# Nanobody mutations against a Saccharothrix anti-sigma factor antagonist

Target, an anti-sigma factor antagonist from Saccharothrix: MLDTSSKNDIVTVEATSYRGVPVLAVCGELDSTTIQPLRTGLSDQLDQRPPGLVLDLSGVTFMGSTGLQALADAIVRSRQSGTVLAVAAGHRAVLLPLGLTGLDGAVVVRPTVHDAVAAVLPR

Starting nanobody, numbered sequentially rather than by an antibody scheme: EVQLVESGGGVVQPGGSLRLSCVASRIDYPLLVVAWYRQTPGNQRDWLATIYLFGRTNYADSVKGRFTVSRDNAKNTVYLQMNSLRPEDTALYYCRDILDDYWGQGTLVTVSS

This is the structural model for those sequences.
């Protein structure tokens, strides 16, 4: 049952698949009050130890420190599990904080989901 | 509202050492990227060093080799270790959260005989 109240629709996280690669698609503002669906989605996927995982942030309109920490935690977990993690983002709301924190040097970042999936697939 | 809090300043003789600490006023605010600055009266704040979440660091030439920035992520704390202190290091020292541009009120370091 979807909650149609606008109060709980600040962030959505959907698990999908593209060319056999799991994709977590995130929309909305990521802050301390909205982060839990993303943390849960990341944990669910990484616990399965997929060969690749794409975090699609193209729908994110604000990425605060707690969202950046959740990504940092996912990077650590992906390295421990042997999962190739990539981020799809092409807009300032995500790219700027990734650059300011140096996370864009710690994880593969591509402008689109298509490009991010290509980056995690074997050749 | 978040404010950073510096501590560890004091008076030390030339050649001495001090360790400064930087924390956030709110326990739930993670310090992801922190920079240290210093300021003398009548001057702009000078950048000294930056530390990133996974430990990458950059230093100003004026302090490289004498100052070391570090972090303890379990304590959400950033440190500035200052060695071989000189009188020109006398200043008010600030930490700054780069992500959201929060500053502390500063901690005074005086290097004098």
């Amino acid at each position: 049952m979807l909650d149609t109240s606008s109060k709980n629709d600040i962030v959505t996280v959907e698990a999908t698949s593209y060319r056999g690669v799991p994709v977590l698609a995130v929309c909305g503002e990521l802050d301390s009050t909205t982060i839990q669906p993303l943390r849960t989605g990341l944990s669910d996927q990484l616990d399965q130890r997929p060969p690749g995982l794409v975090l699609d942030l193209s729908g994110v309109t604000f990425m605060g420190s707690t969202g950046l920490q959740a990504l940092a935690d996912a990077i650590v977990r992906s390295r421990q599990s042997g999962t190739v993690l990539a981020v799809a983002a092409g807009h300032r709301a995500v790219l700027l904080p990734l650059g300011l924190t140096g996370l864009d040097g710690a994880v593969v970042v591509r402008p689109t989901v298509h490009d991010a999936v290509a980056a995690v697939l074997p050749r | 509202e978040v404010q950073l809090v510096e501590s560890g300043g004091g008076v030390v003789q030339p050649g001495g050492s001090l360790r400064l600490s930087c924390v956030a006023s709110r326990i739930d605010y993670p310090l992801l990227v922190v920079a240290w600055y210093r300021q003398t009266p009548g001057n702009q704040r000078d950048w000294l060093a930056t530390i990133y979440l996974f430990g990458r660091t950059n230093y100003a030439d004026s302090v490289k080799g004498r100052f070391t920035v570090s972090r303890d992520n379990a304590k959400n704390t950033v440190y500035l270790q200052m060695n071989s202190l000189r009188p020109e290091d006398t200043a008010l020292y600030y930490c700054r959260d780069i992500l959201d541009d929060y500053w502390g009120q500063g901690t005074l370091v005086t290097v004098s005989s």

All structures and binding outcomes here were predicted by computation, and none was tested experimentally.

## Round 1

The Tyr29→Ser/Tyr52→Val/Leu99→Asp variant was predicted to bind far more weakly than the starting design, which served as the baseline. Originally, Tyr29 in the binder's CDR1 loop lay against target Ser65, Tyr52 in CDR2 against target Thr101, and Leu99 in CDR3 against target Ser65, Leu68 and Pro97. The variant could not be placed reliably. Burying a charge in Leu99's largely nonpolar site may have been costly, although both tyrosines were lost too.

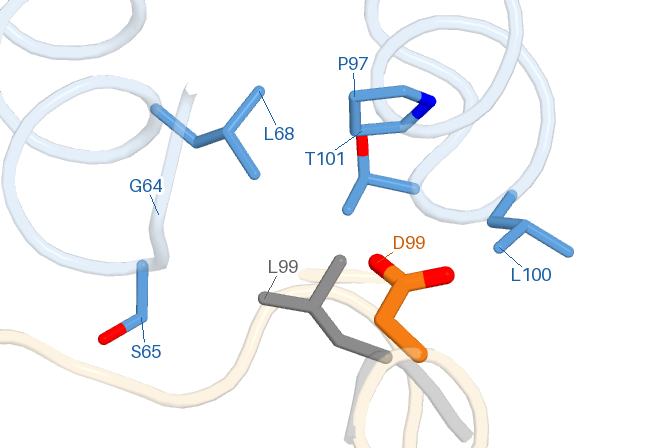
Leu99→Asp laid onto the baseline pose near target Ser65, Leu68 and Pro97, with the old side chain gray, the new one orange and target residues blue. Each close-up shows one of several predicted models, with close polar atoms joined by dashes; the text follows the consensus of the predictions, so the two can differ.

## Round 2

The predicted interface for Tyr29→Arg/Phe54→Trp/Leu99→Val was far worse than that of the baseline. The binder's CDR2 residue Phe54 had covered a hydrophobic patch of target Ala72, Val76, Leu103 and Ala106. Tryptophan may have been too bulky there, and valine too short to replace Leu99, but no dependable complex emerged to test either idea.

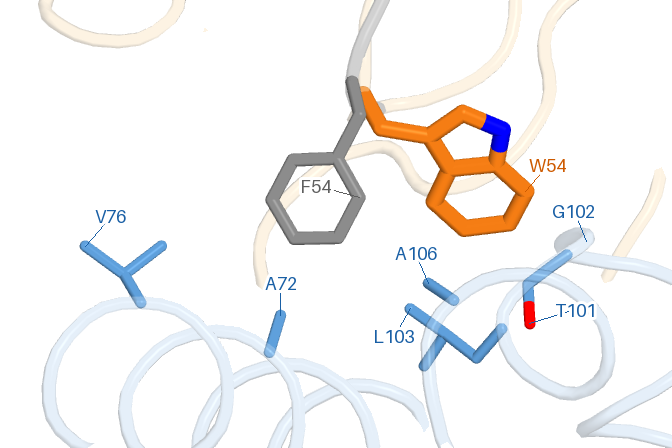
Phe54→Trp overlaid on the baseline pose beside target Ala72, Val76, Leu103 and Ala106.

## Round 3

Introduced into the baseline, Tyr52→Glu/Phe54→Met was predicted to loosen binding. The pair removed both aromatic rings from the binder's CDR2, putting an acid where tyrosine had met target Thr101 and a flexible chain at the hydrophobic patch. The new arrangement was too uncertain to assign blame.

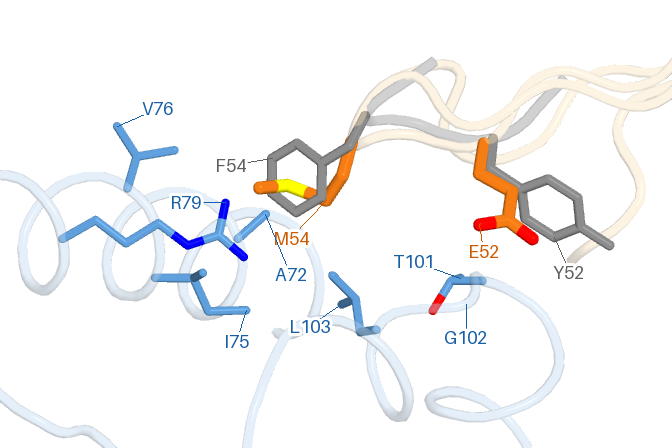
Phe54→Met and Tyr52→Glu with target Ala72, Val76, Thr101 and Leu103.

## Round 4

For Tyr52→Lys/Leu99→Ile, predicted binding was on par with that of the baseline. Binder Lys52 only grazed target Gly99 and Leu100, while Ile99 kept target Ser65 and Leu68 and exchanged Pro97 for Gly64, Leu100 and Thr101. Binder Leu53 gained target Leu103, but Phe54 lost Ala72 and Val76. These gains and losses may have cancelled, and the starting design remained the baseline.

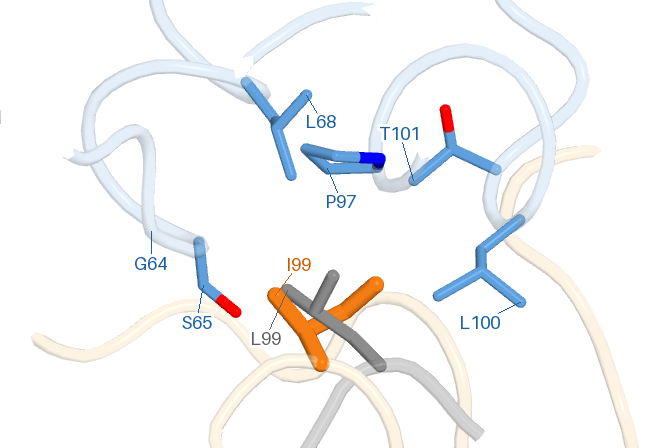
Leu99→Ile among target Gly64, Ser65, Leu68, Leu100 and Thr101.

## Round 5

With Pro30→Ser/Leu53→Phe/Phe54→Trp, the modelled interface was much poorer than the baseline's, and its geometry was unresolved. Binder Pro30 had rested against target Ser65, and Leu53 had brushed target Gln69 and Ala72. Removing proline may have relaxed CDR1 while the larger rings crowded CDR2.

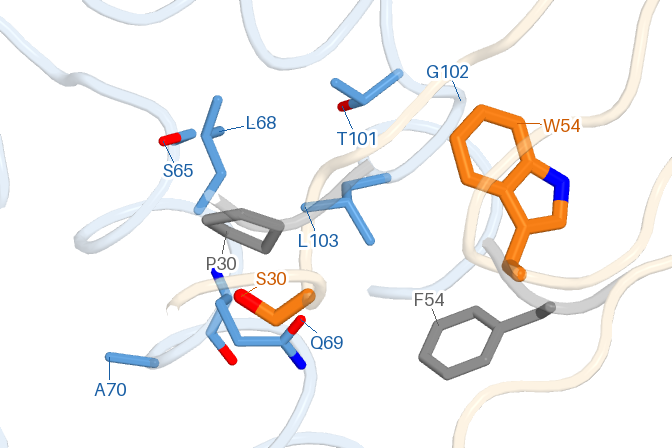
Phe54→Trp and Pro30→Ser superimposed on the baseline pose near target Ser65, Gln69 and Leu103.

## Round 6

Built into the baseline, Tyr29→Lys/Leu99→Ala was expected to loosen binding greatly. No credible binding mode was found. Alanine lacked the reach that had let binder Leu99 meet target Leu68 and Pro97, and lysine removed the ring beside target Ser65. Either loss could have mattered.

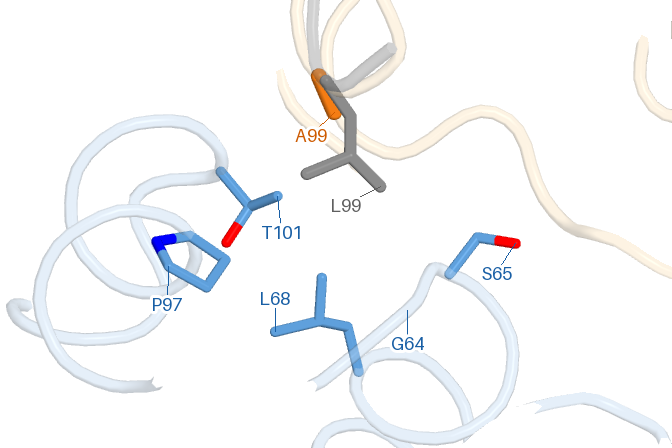
Leu99→Ala laid onto the baseline pose with target Ser65, Leu68 and Pro97.

## Round 7

The Tyr29→Arg/Arg56→Tyr/Leu99→Pro variant had far weaker predicted binding than the baseline and no settled position on the target. Binder Arg56, in CDR2, had made no lasting contact, so suspicion fell more on the other mutations. Proline could have bent CDR3 as well as removing leucine's contacts with target Leu68 and Pro97.

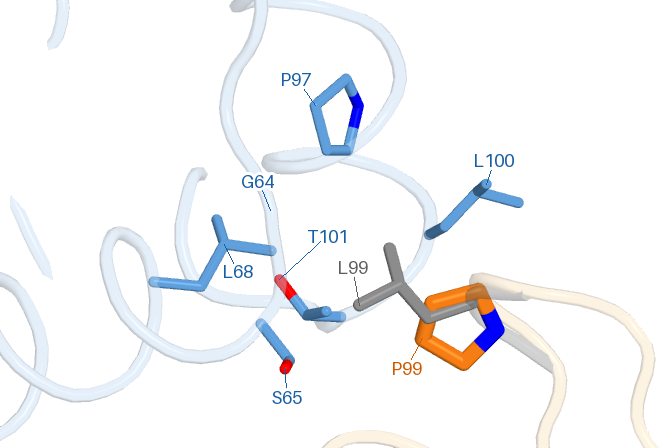
Leu99→Pro overlaid on the baseline pose beside target Ser65, Leu68 and Pro97.

## Round 8

The computed interface for Pro30→His/Arg56→Leu was worse than that of the baseline. Of these binder residues, only Pro30 had steadily touched the target, at Ser65. Its compact ring may have suited that site better than histidine did, though the variant's placement was too doubtful to confirm this.

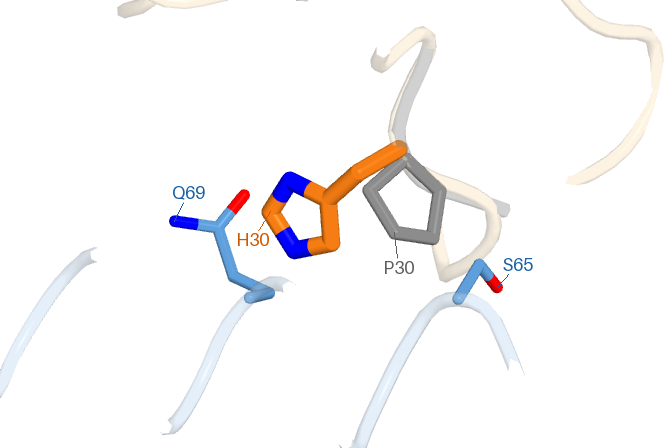
Pro30→His superimposed on the baseline pose near target Ser65 and Gln69.

## Round 9

Engineered into the baseline, Tyr52→Lys/Arg56→Gly/Asp101→Asn was predicted to tighten binding, and this variant became the new baseline. Binder Lys52 skimmed target residues Gly99 to Gly102, where tyrosine had pressed against Thr101. Binder positions 56 and 101, the latter in CDR3, made no steady contact before or after.

The gains lay elsewhere. Binder Asp100 formed a hydrogen bond to target Ser65, Tyr29 reached Gln69 and Leu99 reached Thr101, although Pro30 left Ser65 and Leu99 left Pro97. The effect therefore seemed indirect. Lys52 had also appeared in the neutral round 4, and no single mutation could be credited.

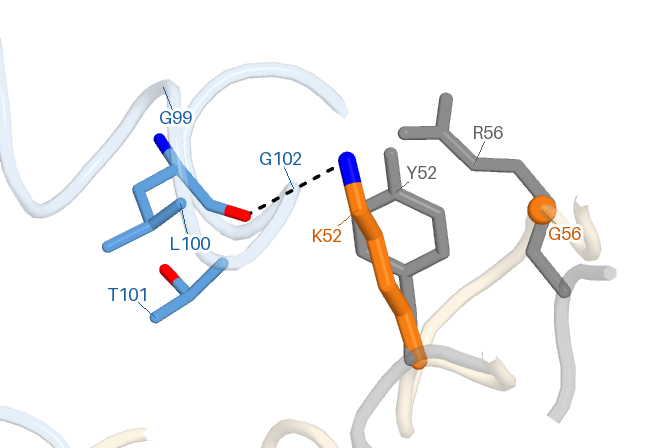
Tyr52→Lys and Arg56→Gly with target Gly99, Leu100, Thr101 and Gly102.

## Round 10

For Phe54→Val/Leu99→Ile, predicted binding was stronger than that of the baseline, and both mutations were carried forward. The nanobody shifted on the target. Binder Phe54 had covered target Ala72, Ile75, Val76, Leu103 and Ala106, whereas Val54 lay against Gly102 and formed a backbone-to-backbone hydrogen bond with Thr101. The smaller side chain may have let the two main chains approach.

At binder position 99, isoleucine kept target Leu100 and Thr101 and traded Ser65 for Gly64 and Leu68, a suitable setting for a branched hydrocarbon. Binder Tyr29 and Pro30 returned to target Ser65, the tyrosine with a hydrogen bond. Meanwhile, Asp100 lost its bond to Ser65, and Tyr29 and Leu32 left target Gln69.

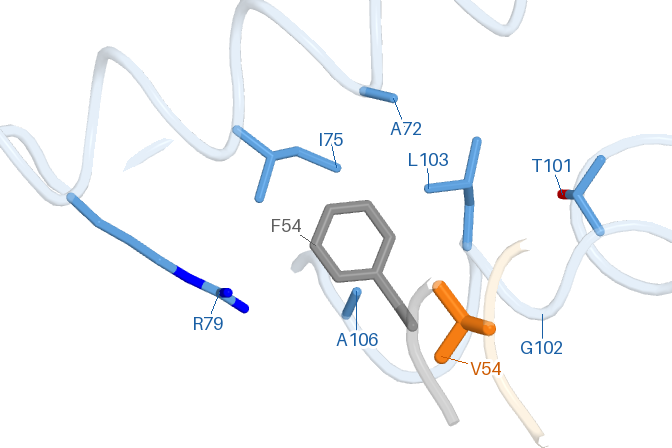
Phe54→Val with target Ala72, Ile75, Thr101, Gly102 and Leu103.

## Round 11

The predicted interface for Tyr29→Ala/Leu32→Arg/Leu53→Ile was far worse than the baseline's, with no trustworthy pose. Alanine could not reproduce binder Tyr29's hydrogen bond to target Ser65. Arginine brought length and charge where Leu32, in CDR1, had fitted against target Ser65, Leu68 and Thr101. Both were plausible costs, as was altering Leu53 beside target Thr101 and Leu103.

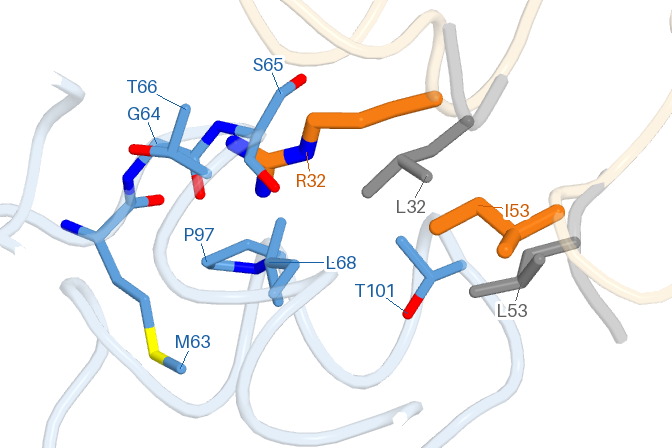
Leu32→Arg and Leu53→Ile laid onto the baseline pose near target Ser65, Leu68 and Thr101.

## Round 12

Added to the baseline, Leu32→Tyr/Leu53→Ile was predicted to loosen binding. Binder Tyr32 kept leucine's contacts and added a hydrogen bond to target Gln69, but Ile53 lost Leu103 and only grazed Thr101. Binder Tyr29 gained target Thr66 yet lost its bond to Ser65, and Pro30 left both residues. New contacts from binder Val33 and Lys52 to target Leu100 apparently did not compensate.

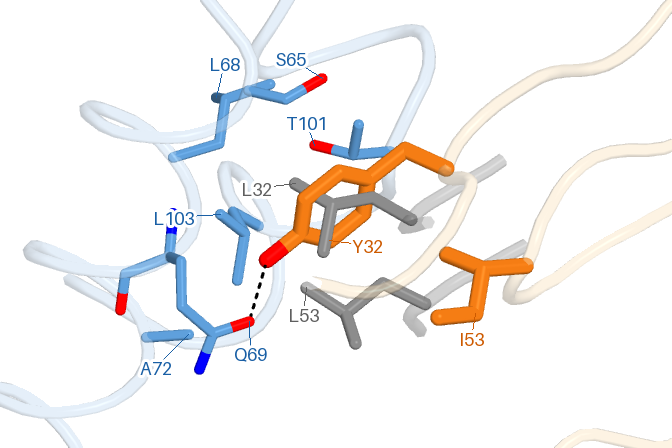
Leu32→Tyr and Leu53→Ile with target Ser65, Gln69, Thr101 and Leu103.

## Round 13

The Leu32→Thr/Val33→Ala/Asp97→Asn variant was predicted to bind more strongly than the baseline and replaced it. Binder Thr32 gave up target Leu68 and Thr101 but hydrogen-bonded to Ser65. So did Asn97 in CDR3, where aspartate had made only glancing contact. Both new side chains could donate or accept hydrogen bonds, a good match for a serine hydroxyl.

Binder Ala33, in CDR1, retained target Thr101 with less bulk, perhaps letting CDR2 settle closer. Binder Lys52 now lay against Thr101, Leu53 bonded to its backbone, and Ile99 reached target Pro97. Leu53 lost target Leu103 and Val54 lost Gly102. The improvement belonged to the three mutations jointly.

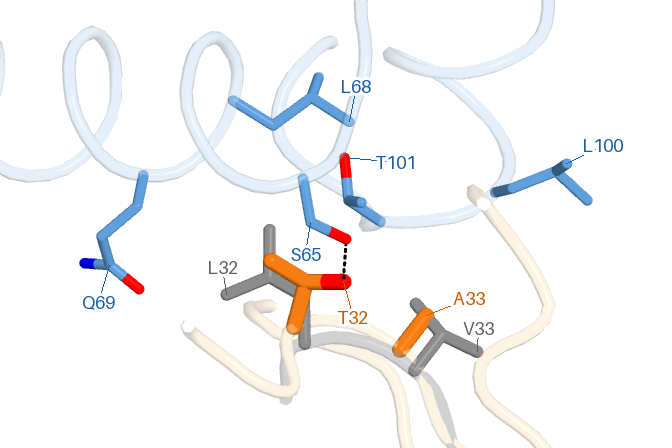
Leu32→Thr and Val33→Ala beside target Ser65, Leu68 and Thr101.

## Round 14

With Ile99→Val/Asp100→Gly, the modelled interface was far worse than that of the baseline, and no reliable complex formed. Binder Ile99 had touched target Gly64, Leu68, Pro97, Leu100 and Thr101, and in this baseline Asp100 hydrogen-bonded to both the side chain and backbone of Ser65. Shortening the first and removing the second side chain probably weakened neighboring anchors together.

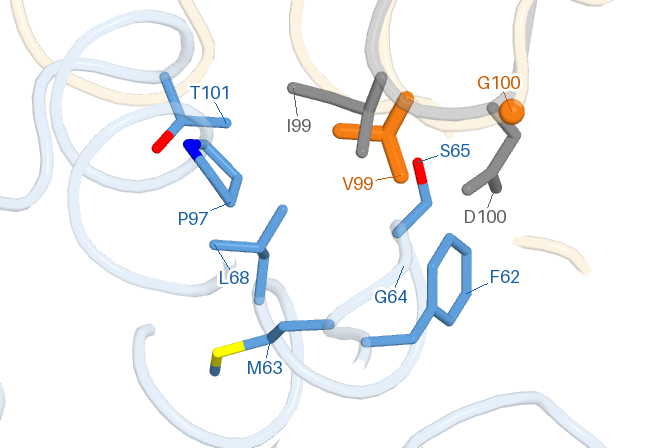
Ile99→Val and Asp100→Gly overlaid on the baseline pose near target Gly64, Ser65, Leu68 and Pro97.

## Round 15

Introduced into the baseline, Arg26→Leu/Ala33→Ser/Ile98→Val was expected to loosen binding sharply. Binder Arg26, in CDR1, had no steady contact, while Ala33 met target Thr101 and Ile98, in CDR3, met target Leu100. Adding a hydroxyl and trimming a carbon may have spoiled this close packing, but the variant's uncertain placement left the size of the loss unexplained.

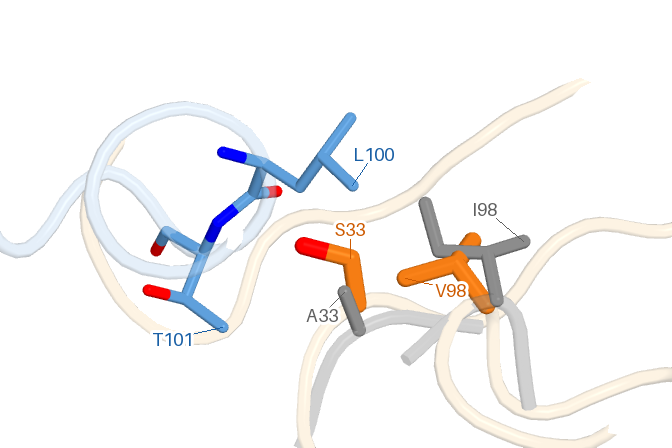
Ala33→Ser and Ile98→Val superimposed on the baseline pose with target Leu100 and Thr101.

## Round 16

For Tyr29→Leu/Thr32→Ile, predicted binding was far weaker than that of the baseline. Both binder positions lost their hydroxyls and their hydrogen bonds to target Ser65. Leu29 merely brushed target Ser32, while Ile32 touched Ser65, Leu68 and Thr101. The binder's CDR2 gained target Leu100, Gly102 and Leu103, although Leu53 lost its packing against Thr101. Extra nonpolar contact seemed a poor substitute for the lost bonds.

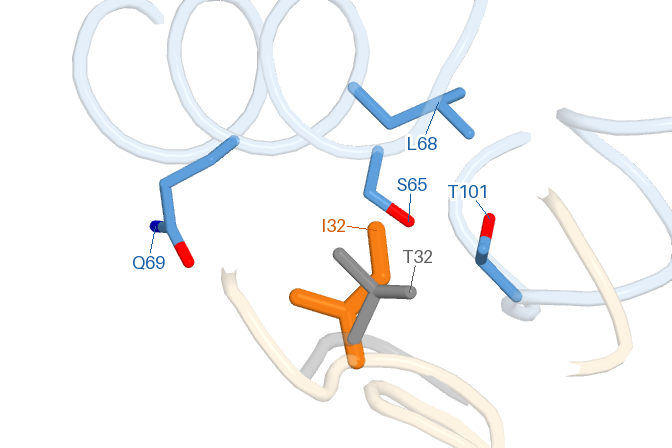
Thr32→Ile among target Ser65, Leu68, Gln69 and Thr101.

## Round 17

The computed interface for Pro30→Phe/Thr32→Ile/Asp100→Gly was much worse than the baseline's and could not be defined with confidence. Binder Thr32 and Asp100 had both hydrogen-bonded to target Ser65, which neither replacement side chain could do. Phenylalanine may also have crowded target Ser65, Thr66 and Gln69, where Pro30 had nestled.

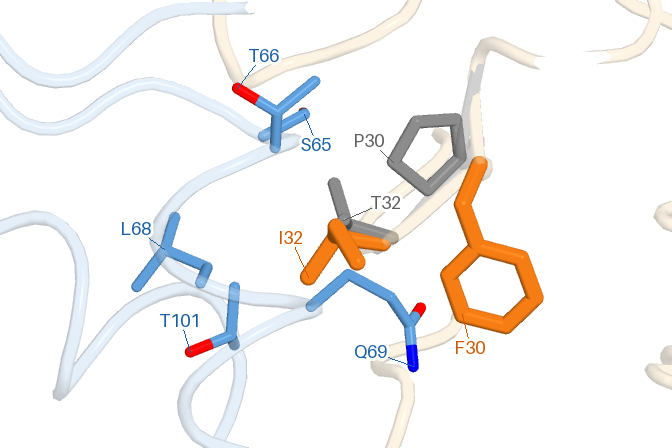
Thr32→Ile and Pro30→Phe laid onto the baseline pose near target Ser65, Thr66 and Gln69.

## Round 18

Built into the baseline, Pro30→Ile/Leu53→Ile was predicted to loosen binding greatly. Binder Ile30 kept only target Gln69, losing Ser65 and Thr66, and Asn97 lost its hydrogen bond to Ser65. Ile53 preserved the backbone bond with target Thr101 and added Leu103, while binder Lys52 and Val54 also gained contacts. The damage thus appeared to center on target Ser65, although neither mutation was tested alone.

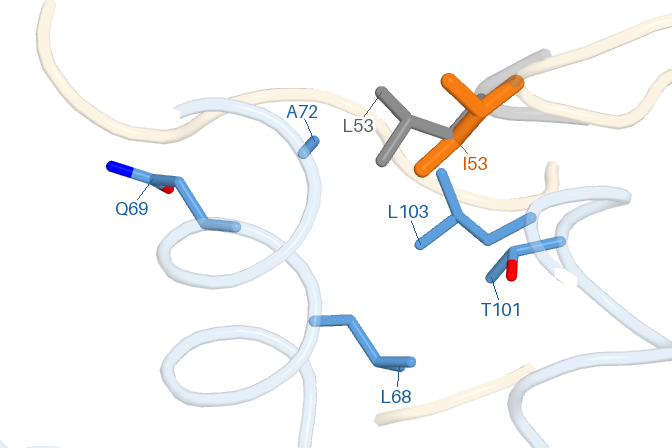
Leu53→Ile with target Ala72, Thr101 and Leu103.

## Round 19

The Ala33→Ser/Val54→Ser/Ile98→Val variant was predicted to bind far more weakly than the baseline, and its position was unresolved. Serine could in principle have kept binder Val54's backbone bond to target Thr101. Ala33→Ser and Ile98→Val had also featured in round 15, suggesting that one or both disturbed packing against target Thr101 and Leu100.

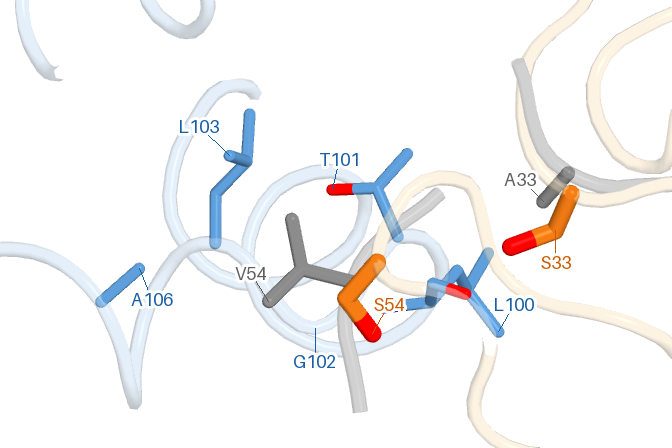
Ala33→Ser and Val54→Ser overlaid on the baseline pose beside target Leu100, Thr101 and Gly102.

## The final design

The best design was that of round 13, which also carried the mutations from rounds 9 and 10. Its interface was modelled with confidence, and its predicted binding was far better than that of the starting nanobody.

Final sequence: EVQLVESGGGVVQPGGSLRLSCVASRIDYPLTAVAWYRQTPGNQRDWLATIKLVGGTNYADSVKGRFTVSRDNAKNTVYLQMNSLRPEDTALYYCRNIIDNYWGQGTLVTVSS

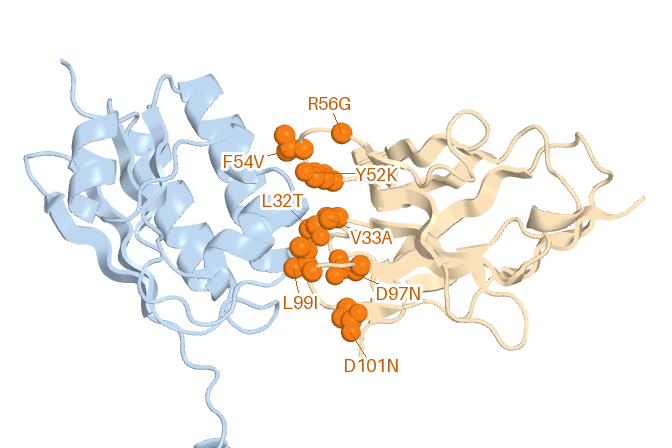
The final complex, with the target pale blue, the binder pale orange and side chains that differ from the start as orange spheres.

## What the predictions favored

The predictions favored surrounding target Ser65 with hydrogen-bonding side chains: binder Tyr29, Thr32, Asn97 and Asp100, with Pro30 fitted alongside. They also favored Ile99 against target Gly64, Leu68, Pro97, Leu100 and Thr101, and Ile98 against Leu100. At target Thr101, the preferred arrangement combined a small Ala33, packing from Lys52, and backbone hydrogen bonds from Leu53 and Val54.

Every variant that replaced binder Tyr29, Pro30, Leu53 or Asp100 fared worse. So did those with anything but leucine or isoleucine at position 99, tryptophan at 54, or serine at 33 paired with valine at 98. Because mutations always came in groups, these were warnings rather than individual verdicts. Overall, the predictions favored keeping the polar network at target Ser65 over exchanging it for more hydrophobic contact.